User: The target is a DUF2452 domain-containing protein from a SAR202 cluster bacterium.

Target sequence: MSGKNIVWKGDTQIDLVKQDSLTVMRHHANEQIKKLQEHADLLTDQAKEIIERVKLAEKIATAEYGFKPVHLKEYYLYKKNKKLVLSLIAPDEWDSPYGKCIAKVRQLGDSTWEKL

Starting antibody Fv, numbered sequentially along each chain: VH: DVQLVESGGGLVQPGGSRKLSCAASGFTFSLFAMHWVRQAPEKGLEWVAYISSGGSRQYYADTVKGRFTISRDNPKNTLFLQMTSLRSEDTAMYYCARAVPGGSILDVVLDVWGAGTTVTVSS VL: DIQLTQSPASLAVSLGQRVTISCRASESLTFLGYRGLQWYQQKPGQPPKLLIYAASNLHSGVPARFSGSGSGTDFSLNIHPVEEDDIAMYFCQQNLGRSYTFGGGTKLEIK

Predicted starting complex, target first:
């Protein structure tokens, strides 16, 4: 389309057409950027979740337990002062000698851990 | 001129409910995650809740989980905190705060805070 | 949750002196080189204001007399020289996971 048919000097109708086109483009860009920001929030949450899982793995690695964990079975991590103990016994099933239950955990198929 | 203005505080009896609002201006509200943080009289700061920029994800401090609900109305540039089953421990100045990236995907900081609104839970 | 312990709880210094505020975390705040520790200033009757993020980065508009340092579980905020405008509460805050926590605060006064 030639510029003379779309843009002619002093015509407010042509200025309105240009403003409408810019308004539509800005609206589309804004909607796309909002969608990308929601994905960026998800990526941040996933990165923080990875950090939380690593810290859990470190705690379990230093915990005392005399058994080999079974995949997908639930366990309870207890803490008293600086000592950590992993147990099959839930906090409502006993008066724990190992302090407060700080996490309910499950070993995944790749032998990593998740907090329930 | 980025600004956050909280409202909706006041005196509430224990077990009562209150909905706080935070009006945002001077920035594109829907591009930012938001937080609520509270401060009891003469005490420190306690993080309360988070909501993602589109509102699809929310996280809460253990002390308020199940009782408080964070939400947002992006077309109206407004953040909310619905509080229920209020306790005397909930008495505080409540701030809303904007989350921004600092320098990495992990580095999310609270760069702009409102002036706060006070909730007093008293029998 | 990761607990943050600040010290001292309060202090008073003369103008022009150096102030060091300590923040100790119950768990490491360092992960892959990222240090998830912020410092906030809260003047009387005002909301908190971000000073330092990621342990040592100055937020825009913050005077160079503020600095942060530390890693692992031990972090410090340094103010030198102290000016009258620095009368405030100072809080550390961690953002390493999804559950944020703050230190108990340090009150700075001028003698």
């Amino acid at each position: 389309m030639s510029g003379k048919n779309i843009v002619w000097k002093g015509d407010t109708q042509i200025d309105l057409v240009k403003q409408d086109s810019l308004t539509v483009m800005r609206h589309h860009a804004n909607e796309q950027i909002k969608k990308l920001q929601e994905h960026a929030d998800l990526l941040t949450d996933q990165a923080k979740e990875i950090i939380e899982r690593v810290k859990l793995a470190e705690k379990i690695a230093t915990a005392e337990y005399g058994f080999k964990p079974v995949h997908l079975k639930e366990y309870y991590l207890y803490k008293k002062n600086k000592k950590l103990v992993l147990s099959l016994i839930a906090p409502d099933e006993w008066d724990s000698p190992y302090g407060k239950c700080i996490a309910k955990v499950r070993q995944l198929g790749d032998s990593t851990w998740e907090k329930l | 001129d980025v600004q956050l203005v909280e409202s909706g505080g006041g005196l509430v009896q224990p077990g009562g409910s209150r909905k706080l609002s935070c009006a945002a201006s001077g920035f594109t509200f829907s591009l930012f995650a938001m937080h609520w943080v509270r401060q009891a009289p003469e005490k420190g700061l306690e993080w309360v809740a988070y909501i993602s920029s589109g509102g699809s994800r929310q996280y809460y401090a253990d002390t308020v989980k199940g009782r408080f609900t964070i939400s947002r109305d992006n077309p109206k540039n407004t953040l909310f905190l619905q509080m229920t089953s209020l306790r005397s421990e909930d008495t505080a100045m409540y701030y809303c705060a904007r989350a921004v990236p600092g320098g990495s995907i992990l580095d999310v900081v609270l760069d702009v805070w409102g002036a706060g609104t006070t909730v007093t839970v008293s029998s | 949750d990761i607990q943050l312990t600040q010290s001292p709880a309060s202090l008073a210094v003369s103008l022009g002196q150096r102030v060091t505020i300590s923040c100790r975390a119950s768990e490491s705040l360092t992960f892959l080189g990222y240090r998830g520790l912020q410092w906030y200033q809260q003047k009387p009757g005002q909301p908190p204001k971000l000073l330092i993020y990621a342990a040592s980065n100055l937020h825009s508009g913050v005077p160079a007399r503020f600095s942060g340092s530390g890693s692992g579980t031990d972090f410090s905020l340094n103010i030198h020289p102290v000016e009258e405008d620095d009368i405030a509460m100072y809080f550390c805050q961690q953002n390493l996971g999804r559950s944020y926590t703050f230190g108990g605060g340090t009150k700075l006064e001028i003698k």

Expert: All structures and binding effects here are computed estimates that only experiments could confirm.

User: What does heavy-chain L106S, in CDR-H3, do to binding?

Expert: Predicted binding is essentially unchanged. Serine keeps the backbone hydrogen bond to target K48 but gives up leucine's packing against A47, K48 and I51, and heavy-chain I105 stops packing against target T44. That packing seems dispensable, but the starting design remains the baseline.

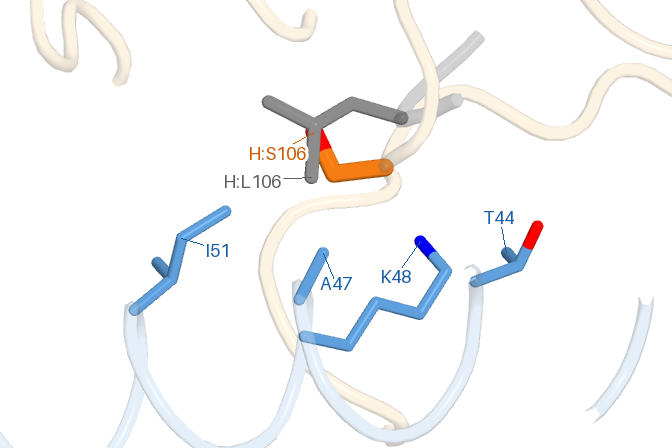
Heavy-chain L106S near target T44, A47, K48 and I51, with the old side chain gray, the new one orange and target residues blue. Throughout, dashed lines are the polar contacts of just the one model drawn; only those that persist from model to model count as bonds in the text.

User: Is the light-chain F31P mutant a tighter or looser binder than the baseline?

Expert: Looser, by prediction. The CDR-L1 phenylalanine covers target I51 and V54, a hydrophobic patch on a charged helix. The proline mutant cannot be placed reliably, so losing that cover is only a possible cause.

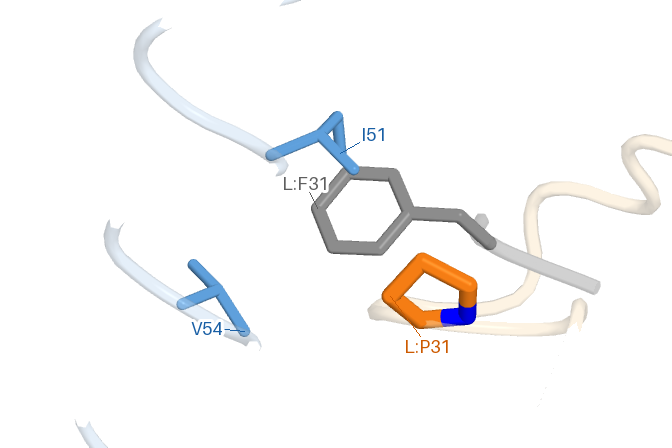
Light-chain F31P with target I51 and V54.

User: Is light-chain F31I likely to make the antibody stickier?

Expert: No, it is predicted to be far less sticky, and the docking is again uncertain. Isoleucine is hydrophobic too, so both swaps suggest that target I51 and V54, or the loop itself, need phenylalanine's size or flat shape.

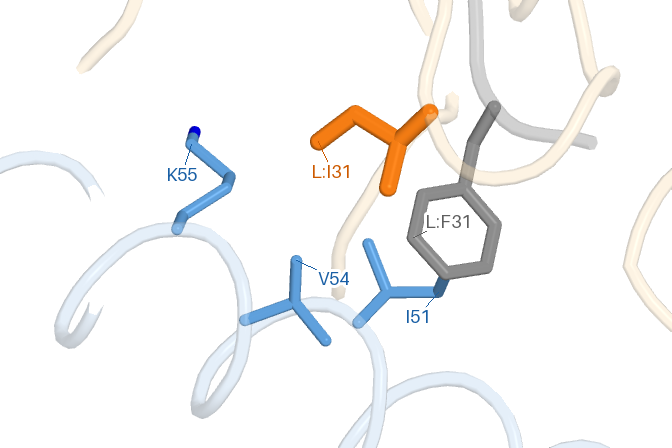
Light-chain F31I with target I51, V54 and K55.

User: How should heavy-chain G55L affect complex formation?

Expert: It is predicted to be disfavoured. This CDR-H2 glycine only grazes target E38, and the mutant yields no dependable arrangement to inspect. The loop may need a backbone shape that glycine adopts more easily.

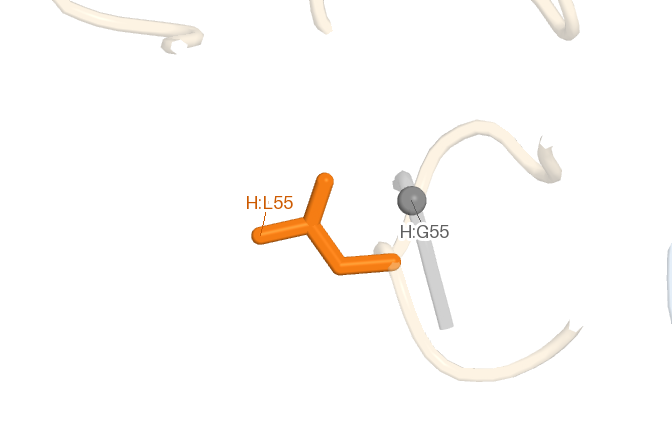
Heavy-chain G55L, with no target residue close enough to draw.

User: Does heavy-chain P101R impair binding?

Expert: No, it improves predicted binding and becomes the baseline. The CDR-H3 proline makes no lasting contact. Arginine forms a salt bridge with target D41, hydrogen-bonds to T44 and the A40 backbone, and packs against A40.

These new contacts apparently outweigh the loss of heavy-chain L106's packing on target K48 and of hydrogen bonds from heavy-chain S53 to target E38 and the light-chain R98 backbone to target E52.

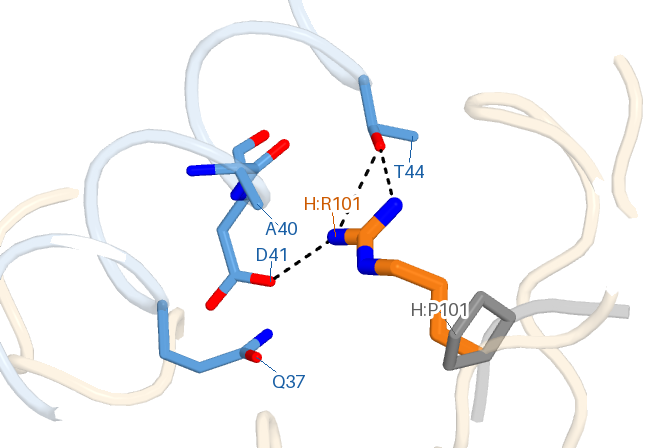
Heavy-chain P101R with target Q37, A40, D41 and T44.

User: In which direction does heavy-chain S52I push binding?

Expert: Upward in the prediction, so it joins P101R in the baseline. The CDR-H2 serine hydrogen-bonds to target E38 and touches D41, whereas isoleucine nestles against E38, D41 and L42. Covering that leucine and the acids' carbon stems probably pays.

Nearby, heavy-chain Y50 gains packing and a hydrogen bond with target D45, and heavy-chain L31 reaches target Q37. Heavy-chain Y59 stops packing against D45, and the heavy-chain S53 and G54 backbones lose hydrogen bonds to E38.

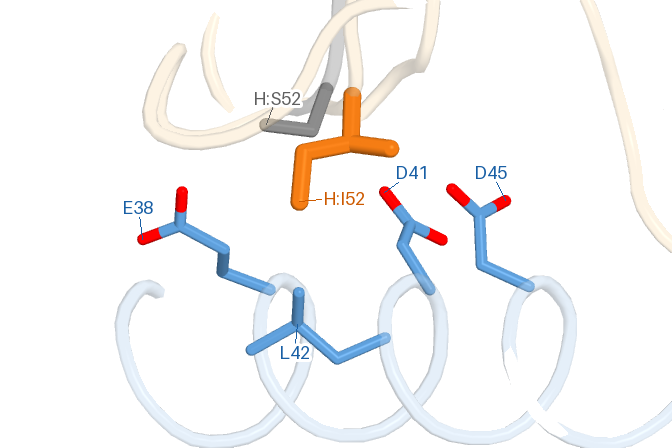
Heavy-chain S52I with target E38, D41, L42 and D45.

User: What consequence does heavy-chain V109H have?

Expert: None is evident in predicted binding. Neither side chain at this CDR-H3 position engages the target consistently. Heavy-chain R57 gains a salt bridge to target D45, but the baseline stays.

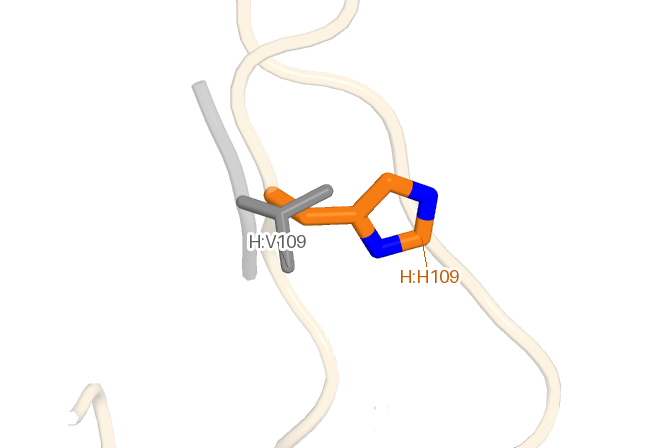
Heavy-chain V109H, with no target residue near enough to show.

User: Does heavy-chain G54H give a tighter or looser binder?

Expert: A looser one is predicted. Histidine presses against target E38, which glycine merely brushes. However, E38 loses its packing with heavy-chain I52 and its hydrogen bonds to the heavy-chain G55 and S56 backbones. The added bulk seems to unseat the glutamate from CDR-H2.

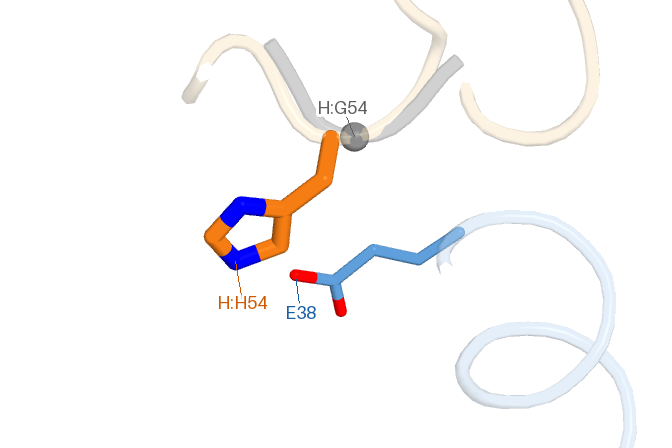
Heavy-chain G54H with target E38.

User: Is light-chain G97S likely to add stickiness?

Expert: No, predicted binding holds level, so it is not kept. The CDR-L3 glycine hardly reaches target K48 and E52, while serine rests against E52. Light-chain R98 gains packing on target D45 and light-chain Y100 a hydrogen bond to target K48, with no net benefit.

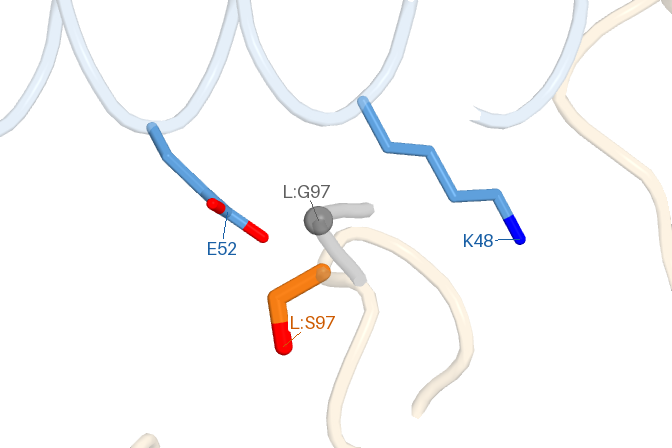
Light-chain G97S with target K48 and E52.

User: What is the outlook for complex formation with heavy-chain R57K?

Expert: It is predicted to be unaffected, and arginine stays. This CDR-H2 position trades packing on target L42 for packing and a salt bridge with D45. Light-chain R98 also pairs with D45, while heavy-chain Y50 stops packing there. Either positive side chain seems to suit this acidic spot.

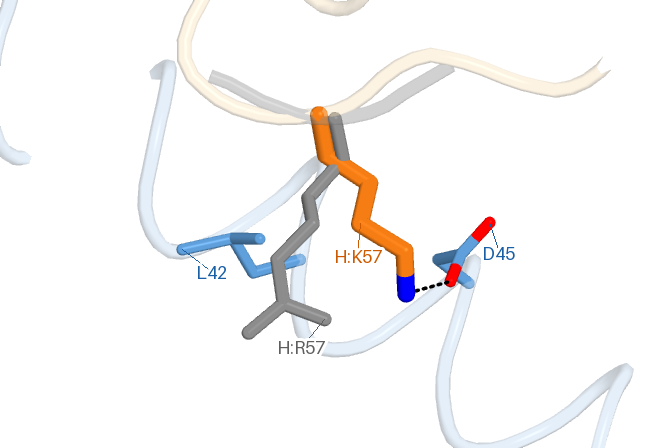
Heavy-chain R57K with target L42 and D45.

User: Does heavy-chain L31F harm binding?

Expert: No, modelled binding is left intact. The CDR-H1 leucine lies against target K34 and Q37, and phenylalanine adds I33. Light-chain F31 also regains contact with target V54. The larger side chain fits without a clear advantage, so leucine stays.

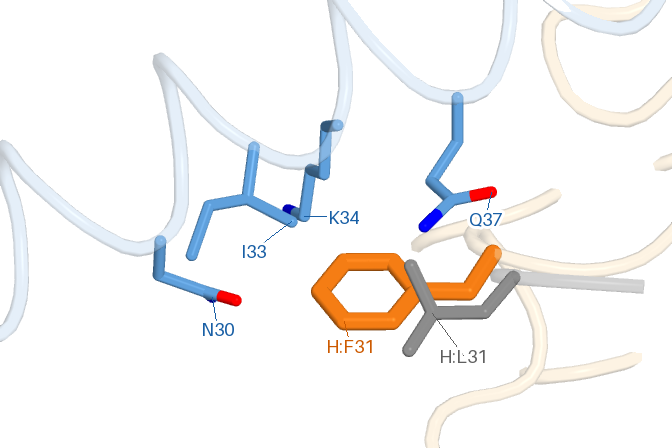
Heavy-chain L31F with target N30, I33, K34 and Q37.

User: Which way does heavy-chain G54V move binding?

Expert: Downward, the prediction says. Like histidine, valine leans on target E38 and costs it the same contacts with heavy-chain I52, G55 and S56. Salt bridges gained from heavy-chain R57 to target D45 and E49 do not compensate. Such different side chains causing the same losses suggest there is little room here.

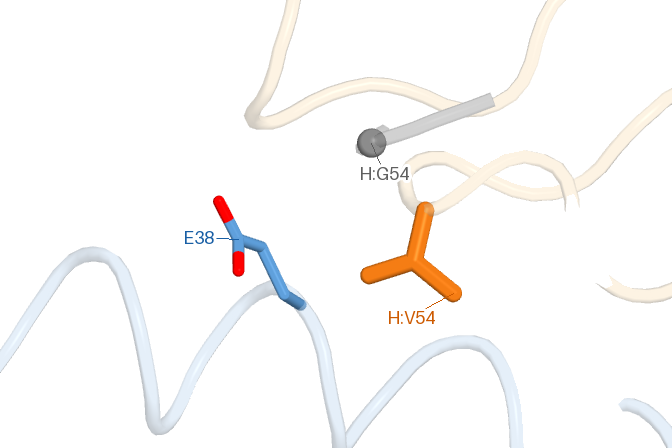
Heavy-chain G54V with target E38.

User: What does light-chain G97T do to binding?

Expert: Predicted binding becomes stronger, and the swap enters the baseline. Threonine packs against target E52, which glycine scarcely meets. Serine does that too, so the contacts alone do not explain the gain. Threonine's extra methyl may improve the fit or steady the loop.

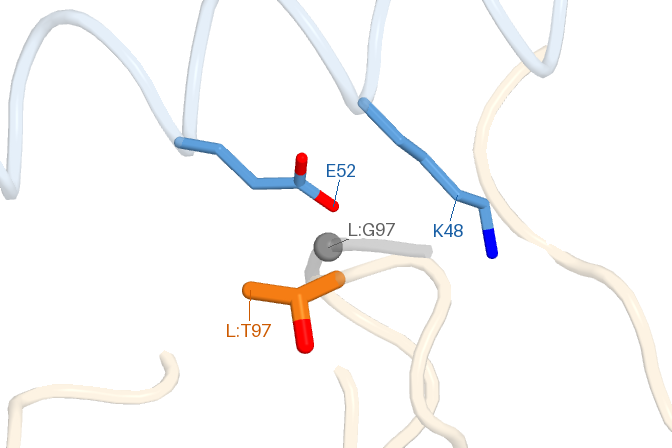
Light-chain G97T with target K48 and E52.

User: Is light-chain L96V tighter or looser than that baseline?

Expert: Neither, as predicted affinity is about equal, and leucine is retained. In CDR-L3, leucine packs against target I51, whereas the shorter valine only skims K48, I51 and K55. Gains elsewhere may compensate: heavy-chain R101 hydrogen-bonds to the target's A40 backbone, heavy-chain I105 touches target A47, and light-chain I2 touches target K55.

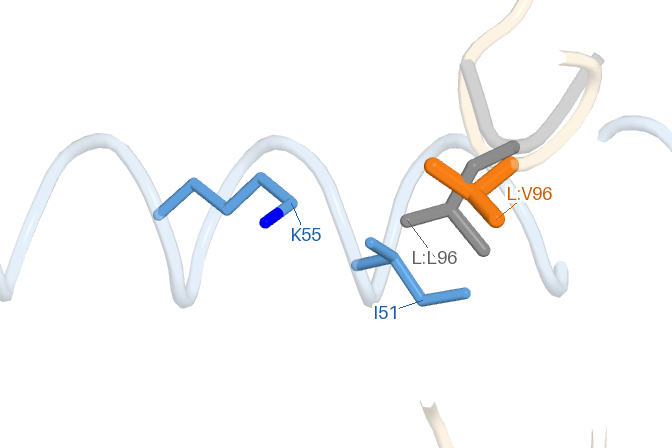
Light-chain L96V with target I51 and K55.

User: Would heavy-chain S30D make the antibody stickier?

Expert: No, the prediction is about level, so serine stays. Aspartate keeps this CDR-H1 position's packing against target K34 and adds a salt bridge. At the interface's edge, water may compete too well for that pair to matter.

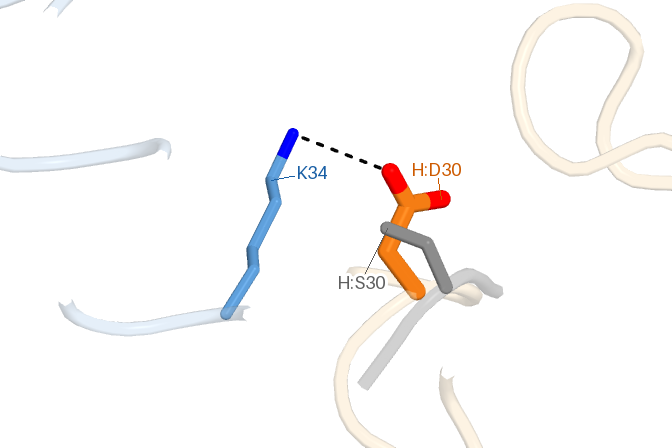
Heavy-chain S30D with target K34.

User: What does heavy-chain R101H mean for complex formation?

Expert: It is predicted to stay about the same, so arginine remains. Histidine keeps the hydrogen bond to target T44 but loses the D41 salt bridge and A40 packing. The earlier gain may therefore owe more to reaching T44, or to removing proline, than to charge.

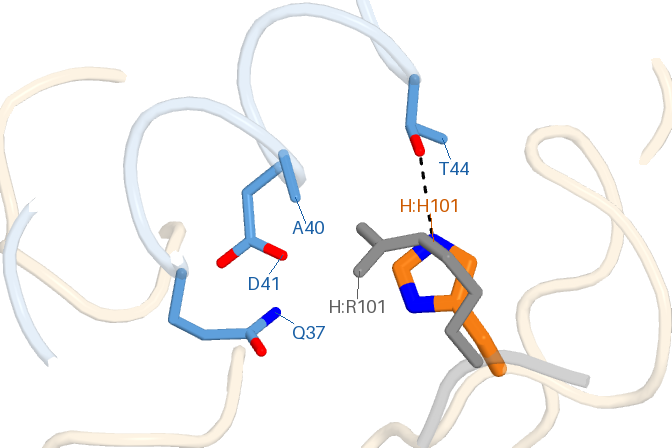
Heavy-chain R101H with target Q37, A40, D41 and T44.

User: Which design is best overall?

Expert: The one carrying heavy-chain S52I/P101R and light-chain G97T. It is predicted to bind far better than the start, with moderate confidence in the modelled interface.

Final sequence: VH: DVQLVESGGGLVQPGGSRKLSCAASGFTFSLFAMHWVRQAPEKGLEWVAYIISGGSRQYYADTVKGRFTISRDNPKNTLFLQMTSLRSEDTAMYYCARAVRGGSILDVVLDVWGAGTTVTVSS VL: DIQLTQSPASLAVSLGQRVTISCRASESLTFLGYRGLQWYQQKPGQPPKLLIYAASNLHSGVPARFSGSGSGTDFSLNIHPVEEDDIAMYFCQQNLTRSYTFGGGTKLEIK

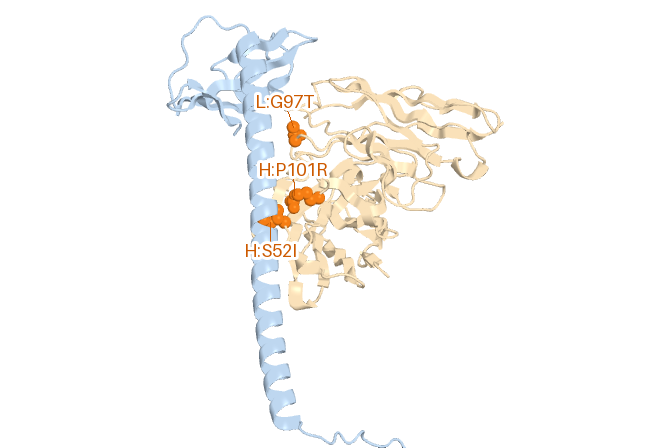
The final complex, with the target pale blue, the antibody pale orange and changed side chains as orange spheres.

User: What does this target want from a binder?

Expert: The predictions favor covering its helical face from I33 to K59 with a mix of packing and polar contacts. They prefer isoleucine at heavy-chain 52 against target E38, D41 and L42, a hydrogen-bonding arginine or histidine at heavy-chain 101 reaching target T44, and threonine at light-chain 97 against target E52. The aromatic light-chain F31 should stay over target I51.

Throughout, the retained designs also place heavy-chain R57 near target D45 and light-chain R98 by target E52, matching positive side chains to acids. Heavy-chain 30, 31, 106 and 109 and light-chain 96 tolerate the swaps tried.

The predictions argue against replacing light-chain F31 with proline or isoleucine, and against adding bulk at heavy-chain G54 or G55 beside target E38. An extra salt bridge alone is no guarantee of better predicted binding.